# Shaping a nanobody against an HNH nuclease domain

The surface covered by this nanobody is mostly loop, flanked by a little helix and strand, and it mixes charged side chains with exposed leucines. It belongs to an HNH nuclease domain-containing protein from a marine sediment metagenome.

Target: MLSLNSLSLDYMWENVSRGDPDECWEWLGERHKSGHGRLKAVNHAGKEIYLSAHRVIWGLVNGREGIKRKTLHHECENPPCCNLRHLQPMTKAAHVDLHRPKEGDNE

Starting nanobody: QVQLQESGGGLVQAGGSLRLSCVASGRDYSLDEAVWFRQAPGKERKFVAAIARDRIKYAESVKGRFTISRDNAKNTVHLQMNSLKPEDTAVYYCHSYDYDTQENYWGKGTQVTVSS

This is the structural model for those sequences.
């Protein structure tokens, strides 16, 4: 079981099949039913939680403030992709207006 | 339902070799994509090797020593482990994601112990 304090970019990239900059970089571990990469971790209170792999990687590279309360949209439409060049933060309001009720079905 | 079963673990001296196998059984499921992970006591589960479509990938710690392969006729994925070191001691797990049912399959693991 991975603690939140043990999350590092090096660890995350060990679990991603990275190739050319323009291709999808697929998560190699467990997947959510929606197809997104997921991992189980333990928070500071000792509780097991599930995290989205692409959101973890984004936060480690760019900081989490940019995706707080936002959907991280896959422009490639390949859910396990963790290539940040294929991801776009967008507000849930904008996403709901555009793709209703897409987010409710997947998460 | 689909079940993954690892085999081939055991006790071996450093420098030795083991060959792990992962077999899918239950309903008709082709083990086209498989990932080996390992977990040492008190440590996180870590990626070891993957075979997916036409791609093979290894963790840096095992490159040149481990070889992943697939036997299509037997619906089996193998992990050949050579030049084993004490730090390779772990429970080894096989994982596969079923694109049709959107389910994760895990084996129960096989213990590998490398003595110095």
């Amino acid at each position: 079981m991975l603690s939140l304090n043990s999350l590092s970019l090096d660890y995350m990239w060990e679990n991603v099949s990275r190739g050319d900059p323009d291709e999808c970089w697929e998560w190699l571990g467990e997947r959510h039913k929606s197809g997104h990469g997921r991992l189980k971790a333990v928070n500071h209170a000792g509780k097991e939680i599930y995290l989205s792999a692409h959101r973890v990687i984004w936060g480690l590279v760019n900081g989490r403030e940019g995706i707080k309360r936002k959907t991280l949209h896959h422009e490639c439409e390949n859910p396990p992709c963790c290539n940040l060049r294929h991801l776009q933060p967008m507000t849930k309001a904008a996403h709901v207006d555009l793709h209703r009720p897409k987010e409710g079905d997947n998460e | 339902q689909v079940q993954l079963q690892e085999s081939g673990g055991g006790l071996v001296q450093a420098g030795g070799s083991l060959r792990l196998s992962c077999v899918a059984s239950g309903r008709d499921y082709s083990l086209d994509e498989a990932v080996w992970f390992r977990q040492a006591p008190g440590k996180e589960r870590k990626f070891v090797a993957a075979i997916a479509r036409d791609r093979i990938k290894y963790a840096e710690s095992v490159k040149g020593r481990f070889t992943i392969s697939r036997d299509n006729a037997k619906n089996t994925v193998h992990l050949q482990m050579n030049s084993l070191k004490p730090e390779d001691t772990a429970v080894y797990y096989c994982h596969s994601y079923d694109y049709d049912t959107q389910e994760n399959y895990w084996g129960k693991g096989t213990q590998v112990t490398v003595s110095s």

All structures and changes in binding here come from prediction, not experiment. Numbering runs sequentially along each chain, not by an antibody scheme. Every substitution is in the binder, and each mutant is made from and compared with the baseline, the best design so far.

## Tyrosine 99 to aspartate

Tyr99, in CDR3, lies against target Arg31 and hydrogen-bonds to it. With aspartate in place, the binder is predicted to bind worse.

No reliable pose emerges. Aspartate might pair with arginine, but it probably lacks the ring's reach and surface.

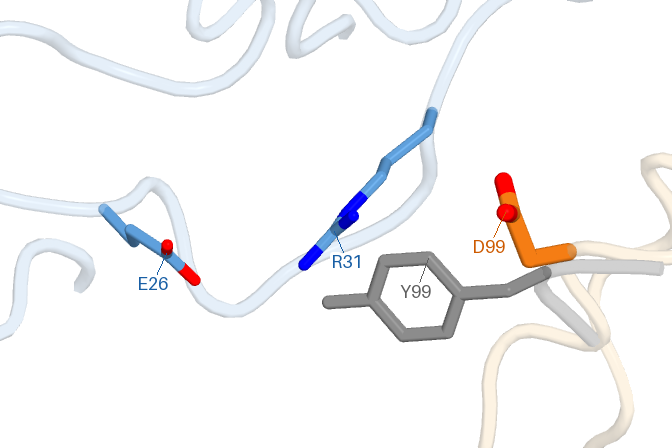
Tyrosine 99 to aspartate near target Glu26 and Arg31, with the old side chain gray, the new orange and target residues blue. These views use one predicted model apiece and draw its polar contacts as dashes; some don't hold up in repeat predictions, and the text doesn't count them.

## Aspartate 100 to serine, threonine 101 to aspartate, asparagine 104 to aspartate

Of these CDR3 residues, only Asn104 makes steady contact, touching target Glu30 and hydrogen-bonding to the Arg31 backbone. The mutant is predicted to engage less tightly than the baseline.

Its placement is uncertain. An acid beside target Glu30 may be repelled, though the substitutions cannot be separated.

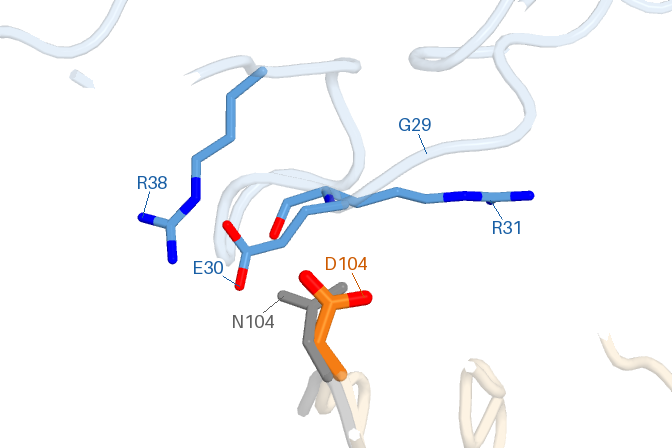
Asparagine 104 to aspartate, overlaid on the baseline pose, near target Glu30 and Arg31.

## Valine 35 to tryptophan, lysine 57 to leucine, asparagine 104 to tyrosine

Val35 grazes target Leu28, Lys57 in CDR2 touches target Ser17, and Asn104 holds its backbone hydrogen bond. Predicted affinity worsens.

The model finds no convincing arrangement. The large rings may crowd the interface, and leucine removes a charge.

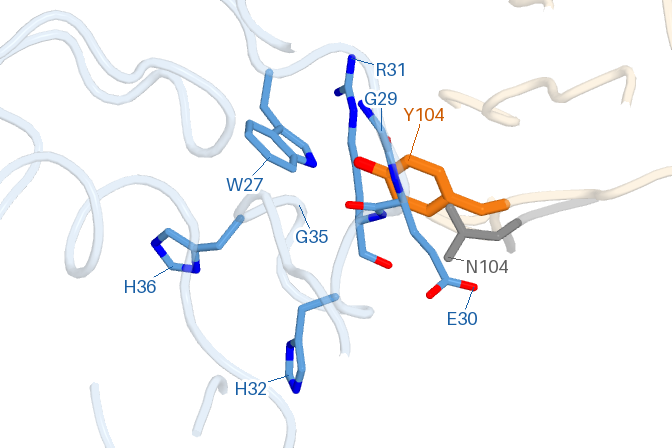
Asparagine 104 to tyrosine, overlaid on the baseline pose, near target Glu30 and Arg31.

## Tyrosines 97 and 99 to phenylalanine, asparagine 104 to aspartate

Both tyrosines rest on target Arg31, while Asn104 bonds to its backbone. These substitutions appear to leave predicted affinity lower.

The pose is unresolved. Phenylalanine keeps the ring but cannot hydrogen-bond through its side chain, and the acid at 104 may also contribute.

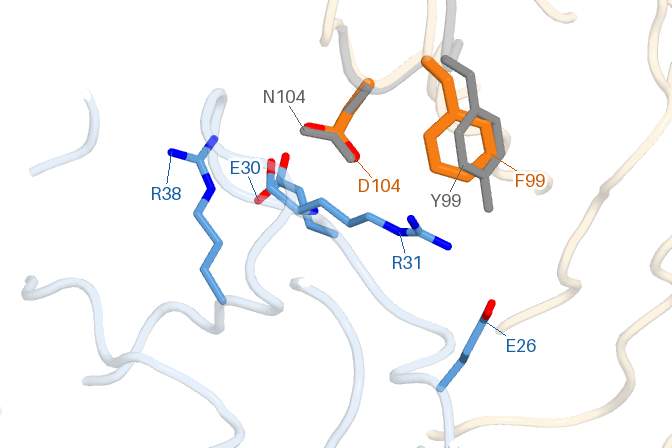
Tyrosine 99 to phenylalanine and asparagine 104 to aspartate, overlaid on the baseline pose, near target Glu30 and Arg31.

## Serine 30 to arginine, aspartate 100 to proline, asparagine 104 to aspartate

Ser30 and Asp100 have no steady partners, whereas Asn104 meets target Glu30 and Arg31. With these changes, modelled binding is worse.

Again there is no dependable pose. The recurring Asp104 is a suspect, but proline could also distort CDR3.

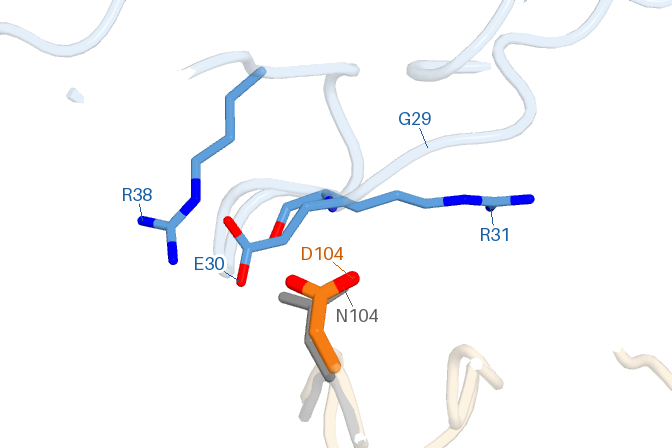
Asparagine 104 to aspartate, overlaid on the baseline pose, near target Glu30, Arg31 and Arg38.

## Aspartate 32 to asparagine, tyrosine 97 to tryptophan, glutamine 102 to lysine

Asp32 makes no steady contact, Tyr97 lies against target Arg31, and Gln102 touches target Lys33. The mutant is predicted to engage far more tightly and becomes the baseline.

Trp97 keeps target Arg31 and also reaches Gly35, where the absence of a side chain may let a broad ring approach. Lys102 still touches target Lys33, and Asn32 has no partner. The larger ring is a plausible cause, but it is not isolated.

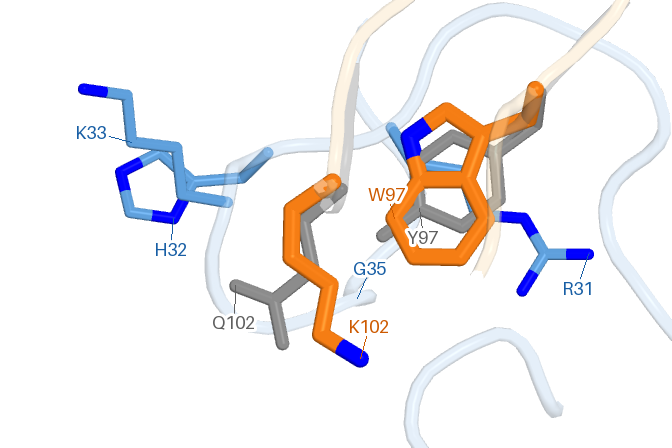
Tyrosine 97 to tryptophan and glutamine 102 to lysine near target Arg31, Lys33 and Gly35.

## Serine 30 to arginine, alanine 52 to leucine, tryptophan 97 to tyrosine

Ser30 and Ala52 make no steady contact, while Trp97 spans target Arg31 and Gly35. Predicted affinity is roughly maintained, and the baseline stays.

Tyr97 loses target Gly35, Leu52 gains target Leu28, and Arg30 finds no partner. The gain may offset the loss, or tryptophan may matter less than it seemed.

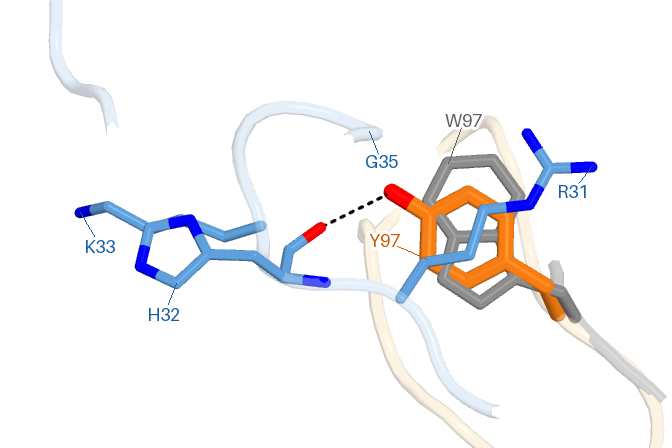
Tryptophan 97 to tyrosine near target Arg31 and Gly35.

## Histidine 95 to leucine, tyrosine 99 to glutamate, asparagine 104 to arginine

His95 and Asn104 touch target Glu30, and Tyr99 and Asn104 hydrogen-bond to target Arg31. The substitutions seem to leave predicted affinity far lower.

No trustworthy pose remains. Glu99 and Arg104 look complementary to the target's charges, but matching charge probably cannot replace a close fit.

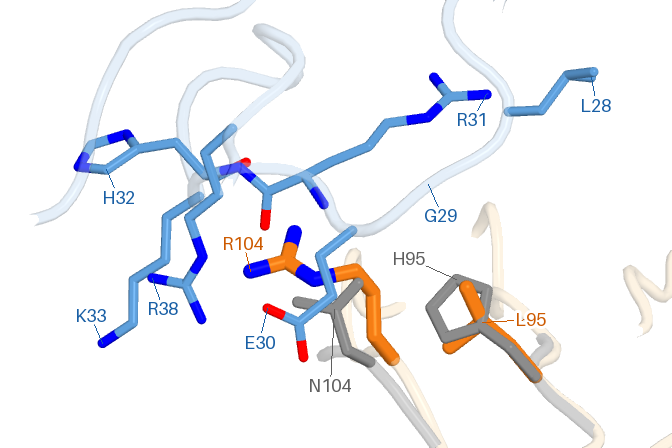
Asparagine 104 to arginine and histidine 95 to leucine, overlaid on the baseline pose, near target Glu30 and Arg31.

## Valine 35 to leucine, lysine 57 to glycine, asparagine 104 to serine

Val35 brushes target Leu28, Lys57 meets target Ser17, and Asn104 bonds to the target Arg31 backbone. With these replaced, the binder is expected to bind far worse.

The complex cannot be placed reliably. Shortening residues 57 and 104 plausibly removes support from separate parts of the site.

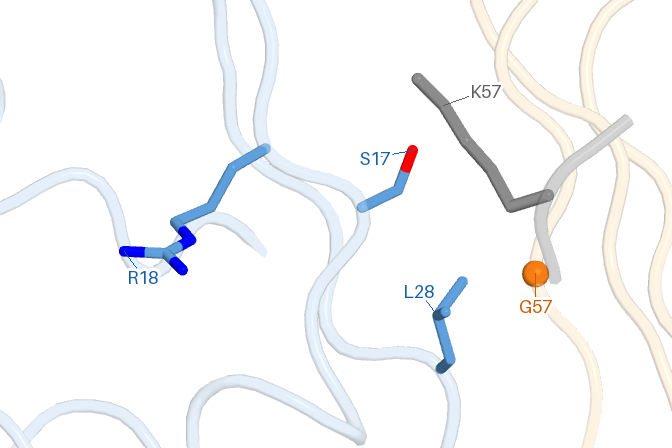
Lysine 57 to glycine near target Ser17, Arg18 and Leu28.

## Aspartate 28 to threonine, glutamate 33 to aspartate, alanine 52 to valine

Asp28 and Ala52 lack steady contacts, and Glu33 only skims target Arg31. This mutant is predicted to engage more tightly, and all three substitutions carry forward.

Val52 settles against target Leu28, while Thr28 and Asp33 have no steady partners. Lys57 gains a hydrogen bond to the target Trp13 backbone, and Tyr99 loses its packing against target Arg31. Covering the exposed leucine is a likely benefit, though not an isolated one.

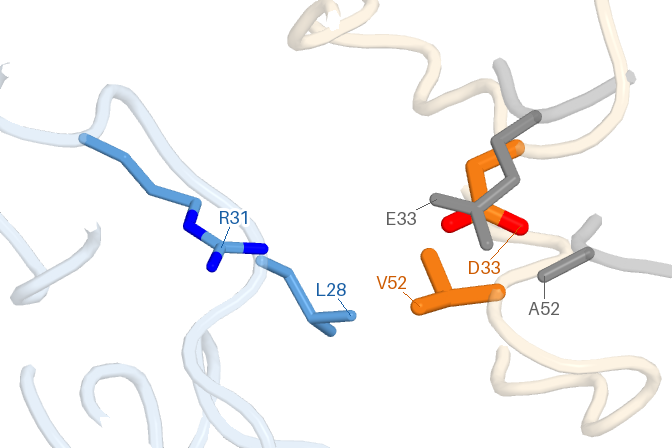
Alanine 52 to valine and glutamate 33 to aspartate near target Leu28 and Arg31.

## Serine 30 to arginine, tryptophan 97 to tyrosine, aspartate 100 to arginine

Only Trp97 holds steady contacts here, with target Arg31 and Gly35. Computed affinity worsens.

Neither new arginine finds a partner. Tyr97 gives up target Gly35, although Tyr99 regains its packing against Arg31. This time nothing is added at position 52, which fits a modest preference for tryptophan, but the extra positive charge could also matter.

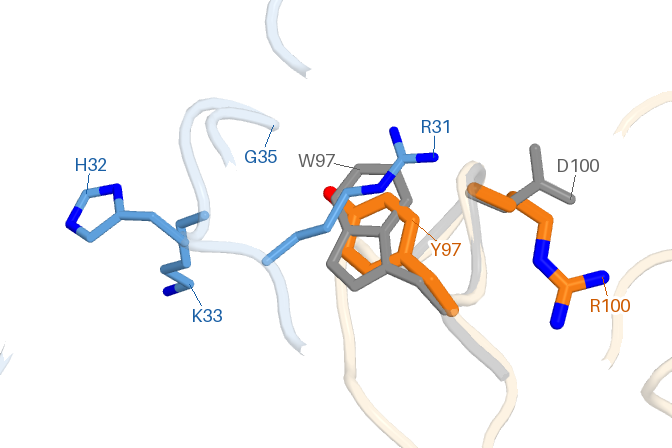
Tryptophan 97 to tyrosine and aspartate 100 to arginine near target Arg31 and Gly35.

## Asparagine 104 to aspartate

Asn104 sits against target Glu30 and bonds to the Arg31 backbone. On its own, this substitution appears to leave predicted affinity far lower.

Asp104 keeps both interactions and also leans on target Arg31. However, framework Trp106 loses its hydrogen bond to target Glu30, and Lys102 leaves target Lys33. New contacts with target Ser17, Glu26 and Leu28 do not compensate. Since the shape hardly changes, repulsion from Glu30 is the likely cause.

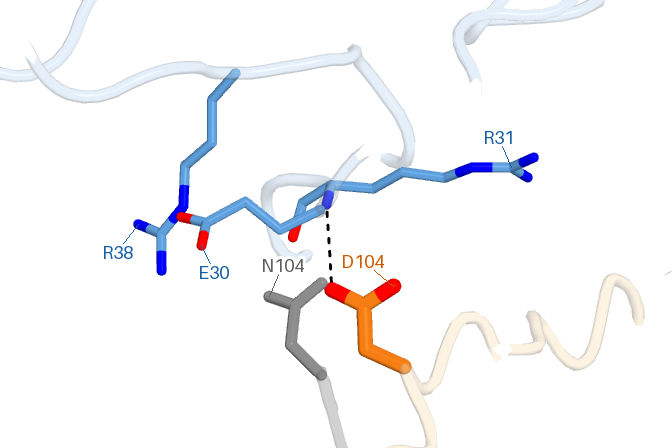
Asparagine 104 to aspartate near target Glu30, Arg31 and Arg38.

## Tryptophan 97 to aspartate

Trp97 covers target Arg31 and Gly35. With aspartate in place, modelled binding is far worse.

No credible pose is found. As at position 99, an acid does not replace a ring, suggesting that this arginine favors a flat face to lie against.

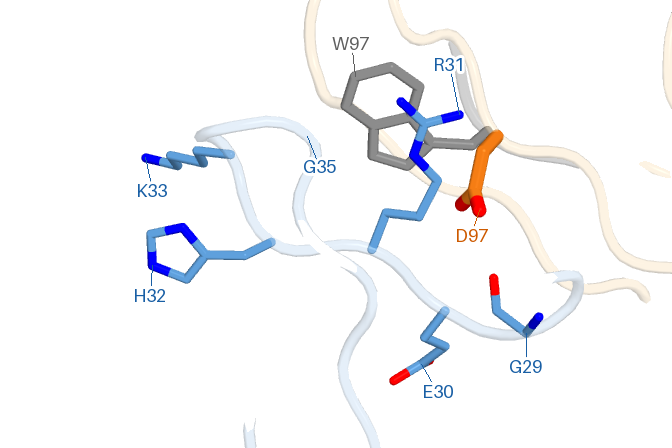
Tryptophan 97 to aspartate, overlaid on the baseline pose, near target Arg31 and Gly35.

## Arginine 55 to glutamine, histidine 95 to glutamine, lysine 102 to tryptophan

Arg55 forms a salt bridge with target Glu23, His95 touches target Glu30, and Lys102 lies along target Lys33. The mutant is predicted to engage far less tightly.

Its pose is uncertain. Glutamine cannot form the salt bridge, and the bulk of Trp102 may add to the cost.

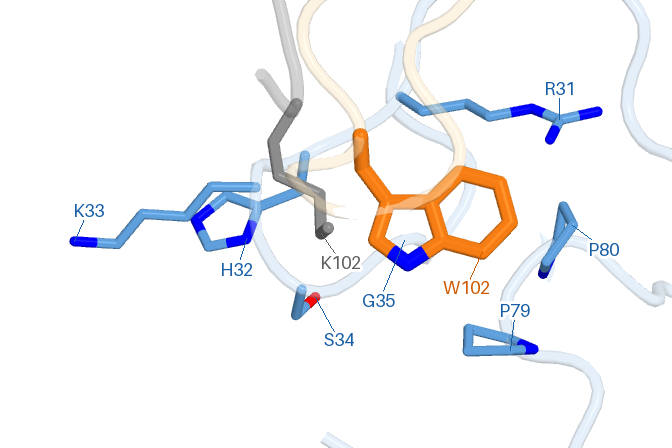
Lysine 102 to tryptophan near target Lys33, Ser34 and Gly35.

## Arginine 55 to tyrosine, lysine 57 to threonine, tyrosine 99 to tryptophan

Arg55 pairs with target Glu23. Lys57 touches target Val16 and Ser17 and bonds to the Trp13 and Val16 backbone, while Tyr99 bonds to target Arg31. Predicted affinity worsens sharply.

Tyr55 only grazes target Ser17 and Glu23. Thr57 bonds to target Ser17 and touches Leu28. Trp99 spreads over target Arg31, Gly35, Pro79 and Pro80 without the hydrogen bond, and framework Glu44 releases the target's N-terminus. The added packing apparently cannot repay the lost polar interactions.

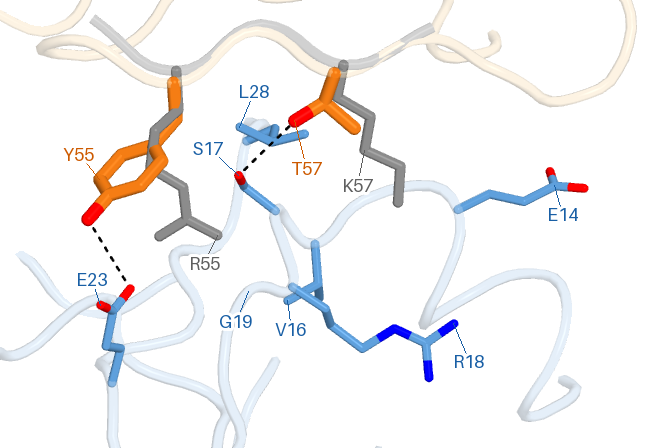
Lysine 57 to threonine and arginine 55 to tyrosine near target Val16, Ser17 and Glu23.

## Arginine 55 to histidine, lysine 57 to methionine, lysine 102 to arginine

Arg55 bridges to target Glu23, Lys57 bonds to the target backbone, and Lys102 touches target Lys33. These changes seem to leave predicted affinity lower.

His55 has no steady partner, and Met57 touches target Ser17 and Leu28 without hydrogen bonds. Val35, Ala50 and Val52 all lose target Leu28. Arg102 adds bonds to the target Lys33 and Ser34 backbone, which may soften the loss.

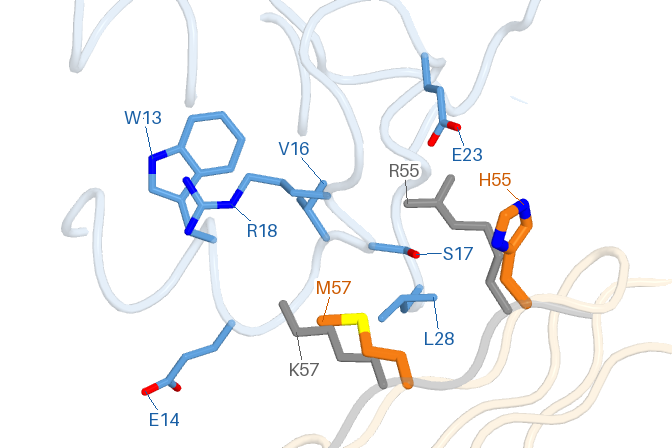
Lysine 57 to methionine and arginine 55 to histidine near target Ser17, Glu23 and Leu28.

## Histidine 95 to leucine

His95 rests against target Glu30. With leucine in place, the binder is predicted to bind better, giving a new baseline.

Leu95 contacts target Gly29 instead. Val52 now also reaches target Glu26, and Arg55 lies against target Ser17 and Arg18. A nonpolar side chain may fit better over the glycine and let CDR2 settle. Its earlier failure therefore probably came from the accompanying Glu99 and Arg104.

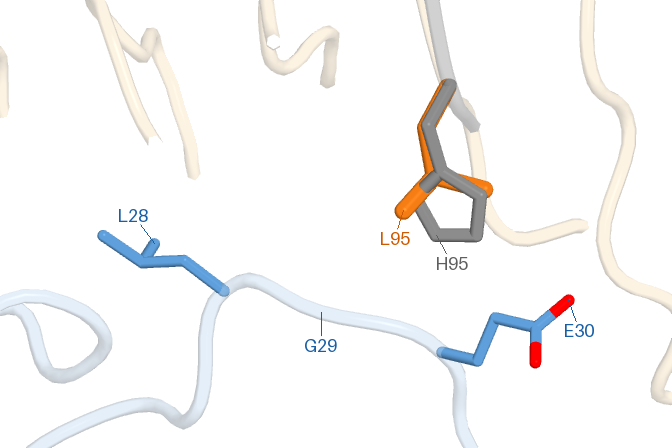
Histidine 95 to leucine near target Leu28, Gly29 and Glu30.

## Tyrosine 99 to aspartate, lysine 102 to arginine, asparagine 104 to valine

Tyr99 and Asn104 hydrogen-bond to target Arg31, and Lys102 touches target Lys33. The mutant is expected to engage far less tightly.

No pose is well supported. Asp99 was already unfavorable alone, and valine removes the polar amide at 104.

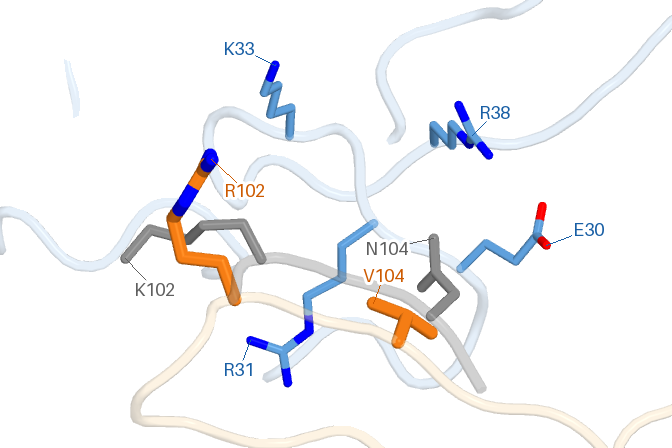
Lysine 102 to arginine and asparagine 104 to valine, overlaid on the baseline pose, near target Glu30, Arg31 and Lys33.

## Valine 52 to leucine, arginine 55 to serine, lysine 102 to glutamate

Val52 touches target Glu26 and Leu28, and Lys102 touches target Lys33. Arg55 bridges to target Glu23, lies along Ser17 and Arg18, and bonds to the Ser17 and Cys24 backbone. Predicted affinity falls steeply.

Ser55 has no steady contact, Leu52 only brushes target Glu26 and Leu28, and Glu102 stays against target Lys33. Val35 and Ala50 lose target Leu28 and Arg53 loses its packing with target Glu26, while Phe37 gains target Leu28 and Gly29. Losing Arg55 probably loosens CDR2, though the other substitutions may contribute.

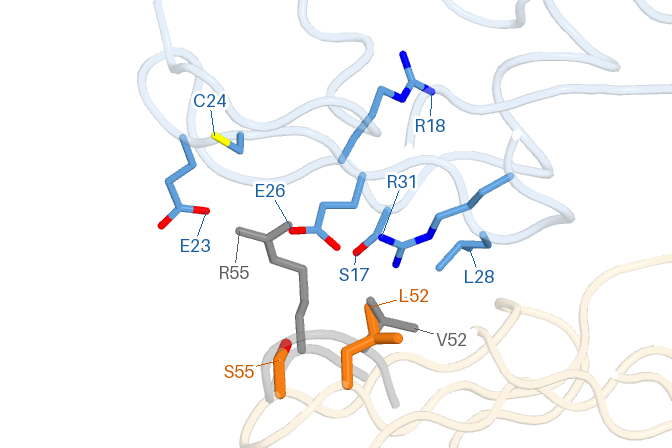
Arginine 55 to serine and valine 52 to leucine near target Ser17, Glu23, Glu26 and Leu28.

## What this target wants from a binder

The best design is the baseline carrying Thr28, Asn32, Asp33, Val52, Leu95, Trp97 and Lys102. It has a confidently modelled interface and is predicted to bind far better than the start.

Final nanobody: QVQLQESGGGLVQAGGSLRLSCVASGRTYSLNDAVWFRQAPGKERKFVAAIVRDRIKYAESVKGRFTISRDNAKNTVHLQMNSLKPEDTAVYYCLSWDYDTKENYWGKGTQVTVSS

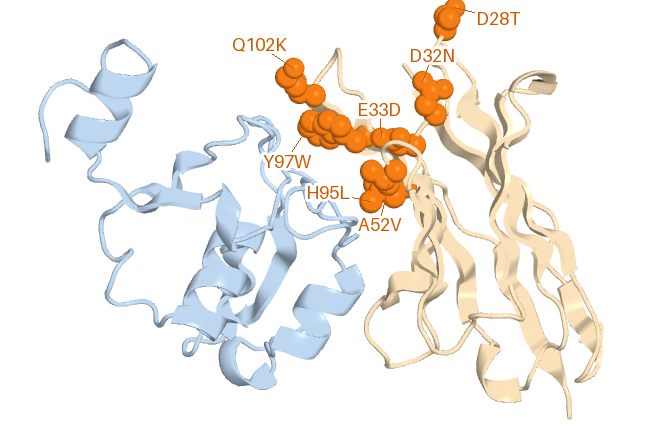
The whole final complex, with the target pale blue, the binder pale orange and side chains that differ from the start as orange spheres.

In CDR3, the predictions favor aromatic rings against target Arg31: tryptophan at 97, with tyrosine a workable alternative, and a hydrogen-bonding tyrosine at 99. They favor neutral Asn104 and framework Trp106 beside target Glu30, and leucine at 95 over target Gly29.

Around target Leu28, they favor nonpolar cover from Val35, Phe47, Ala50 and Val52. Long basic side chains in CDR2 complete the interface: Arg53 pairs with target Glu26, Arg55 with target Glu23, and Lys57 bonds to the target backbone at Trp13, Glu14 and Val16. The evidence for 55 and 57 comes only from combined substitutions, and Arg53 is never varied.

The predictions argue most clearly against aspartate at 97, 99 or 104, and more tentatively against giving up Arg55 or Lys57. An opposite charge or an extra contact is not enough when it costs an interaction that already fits.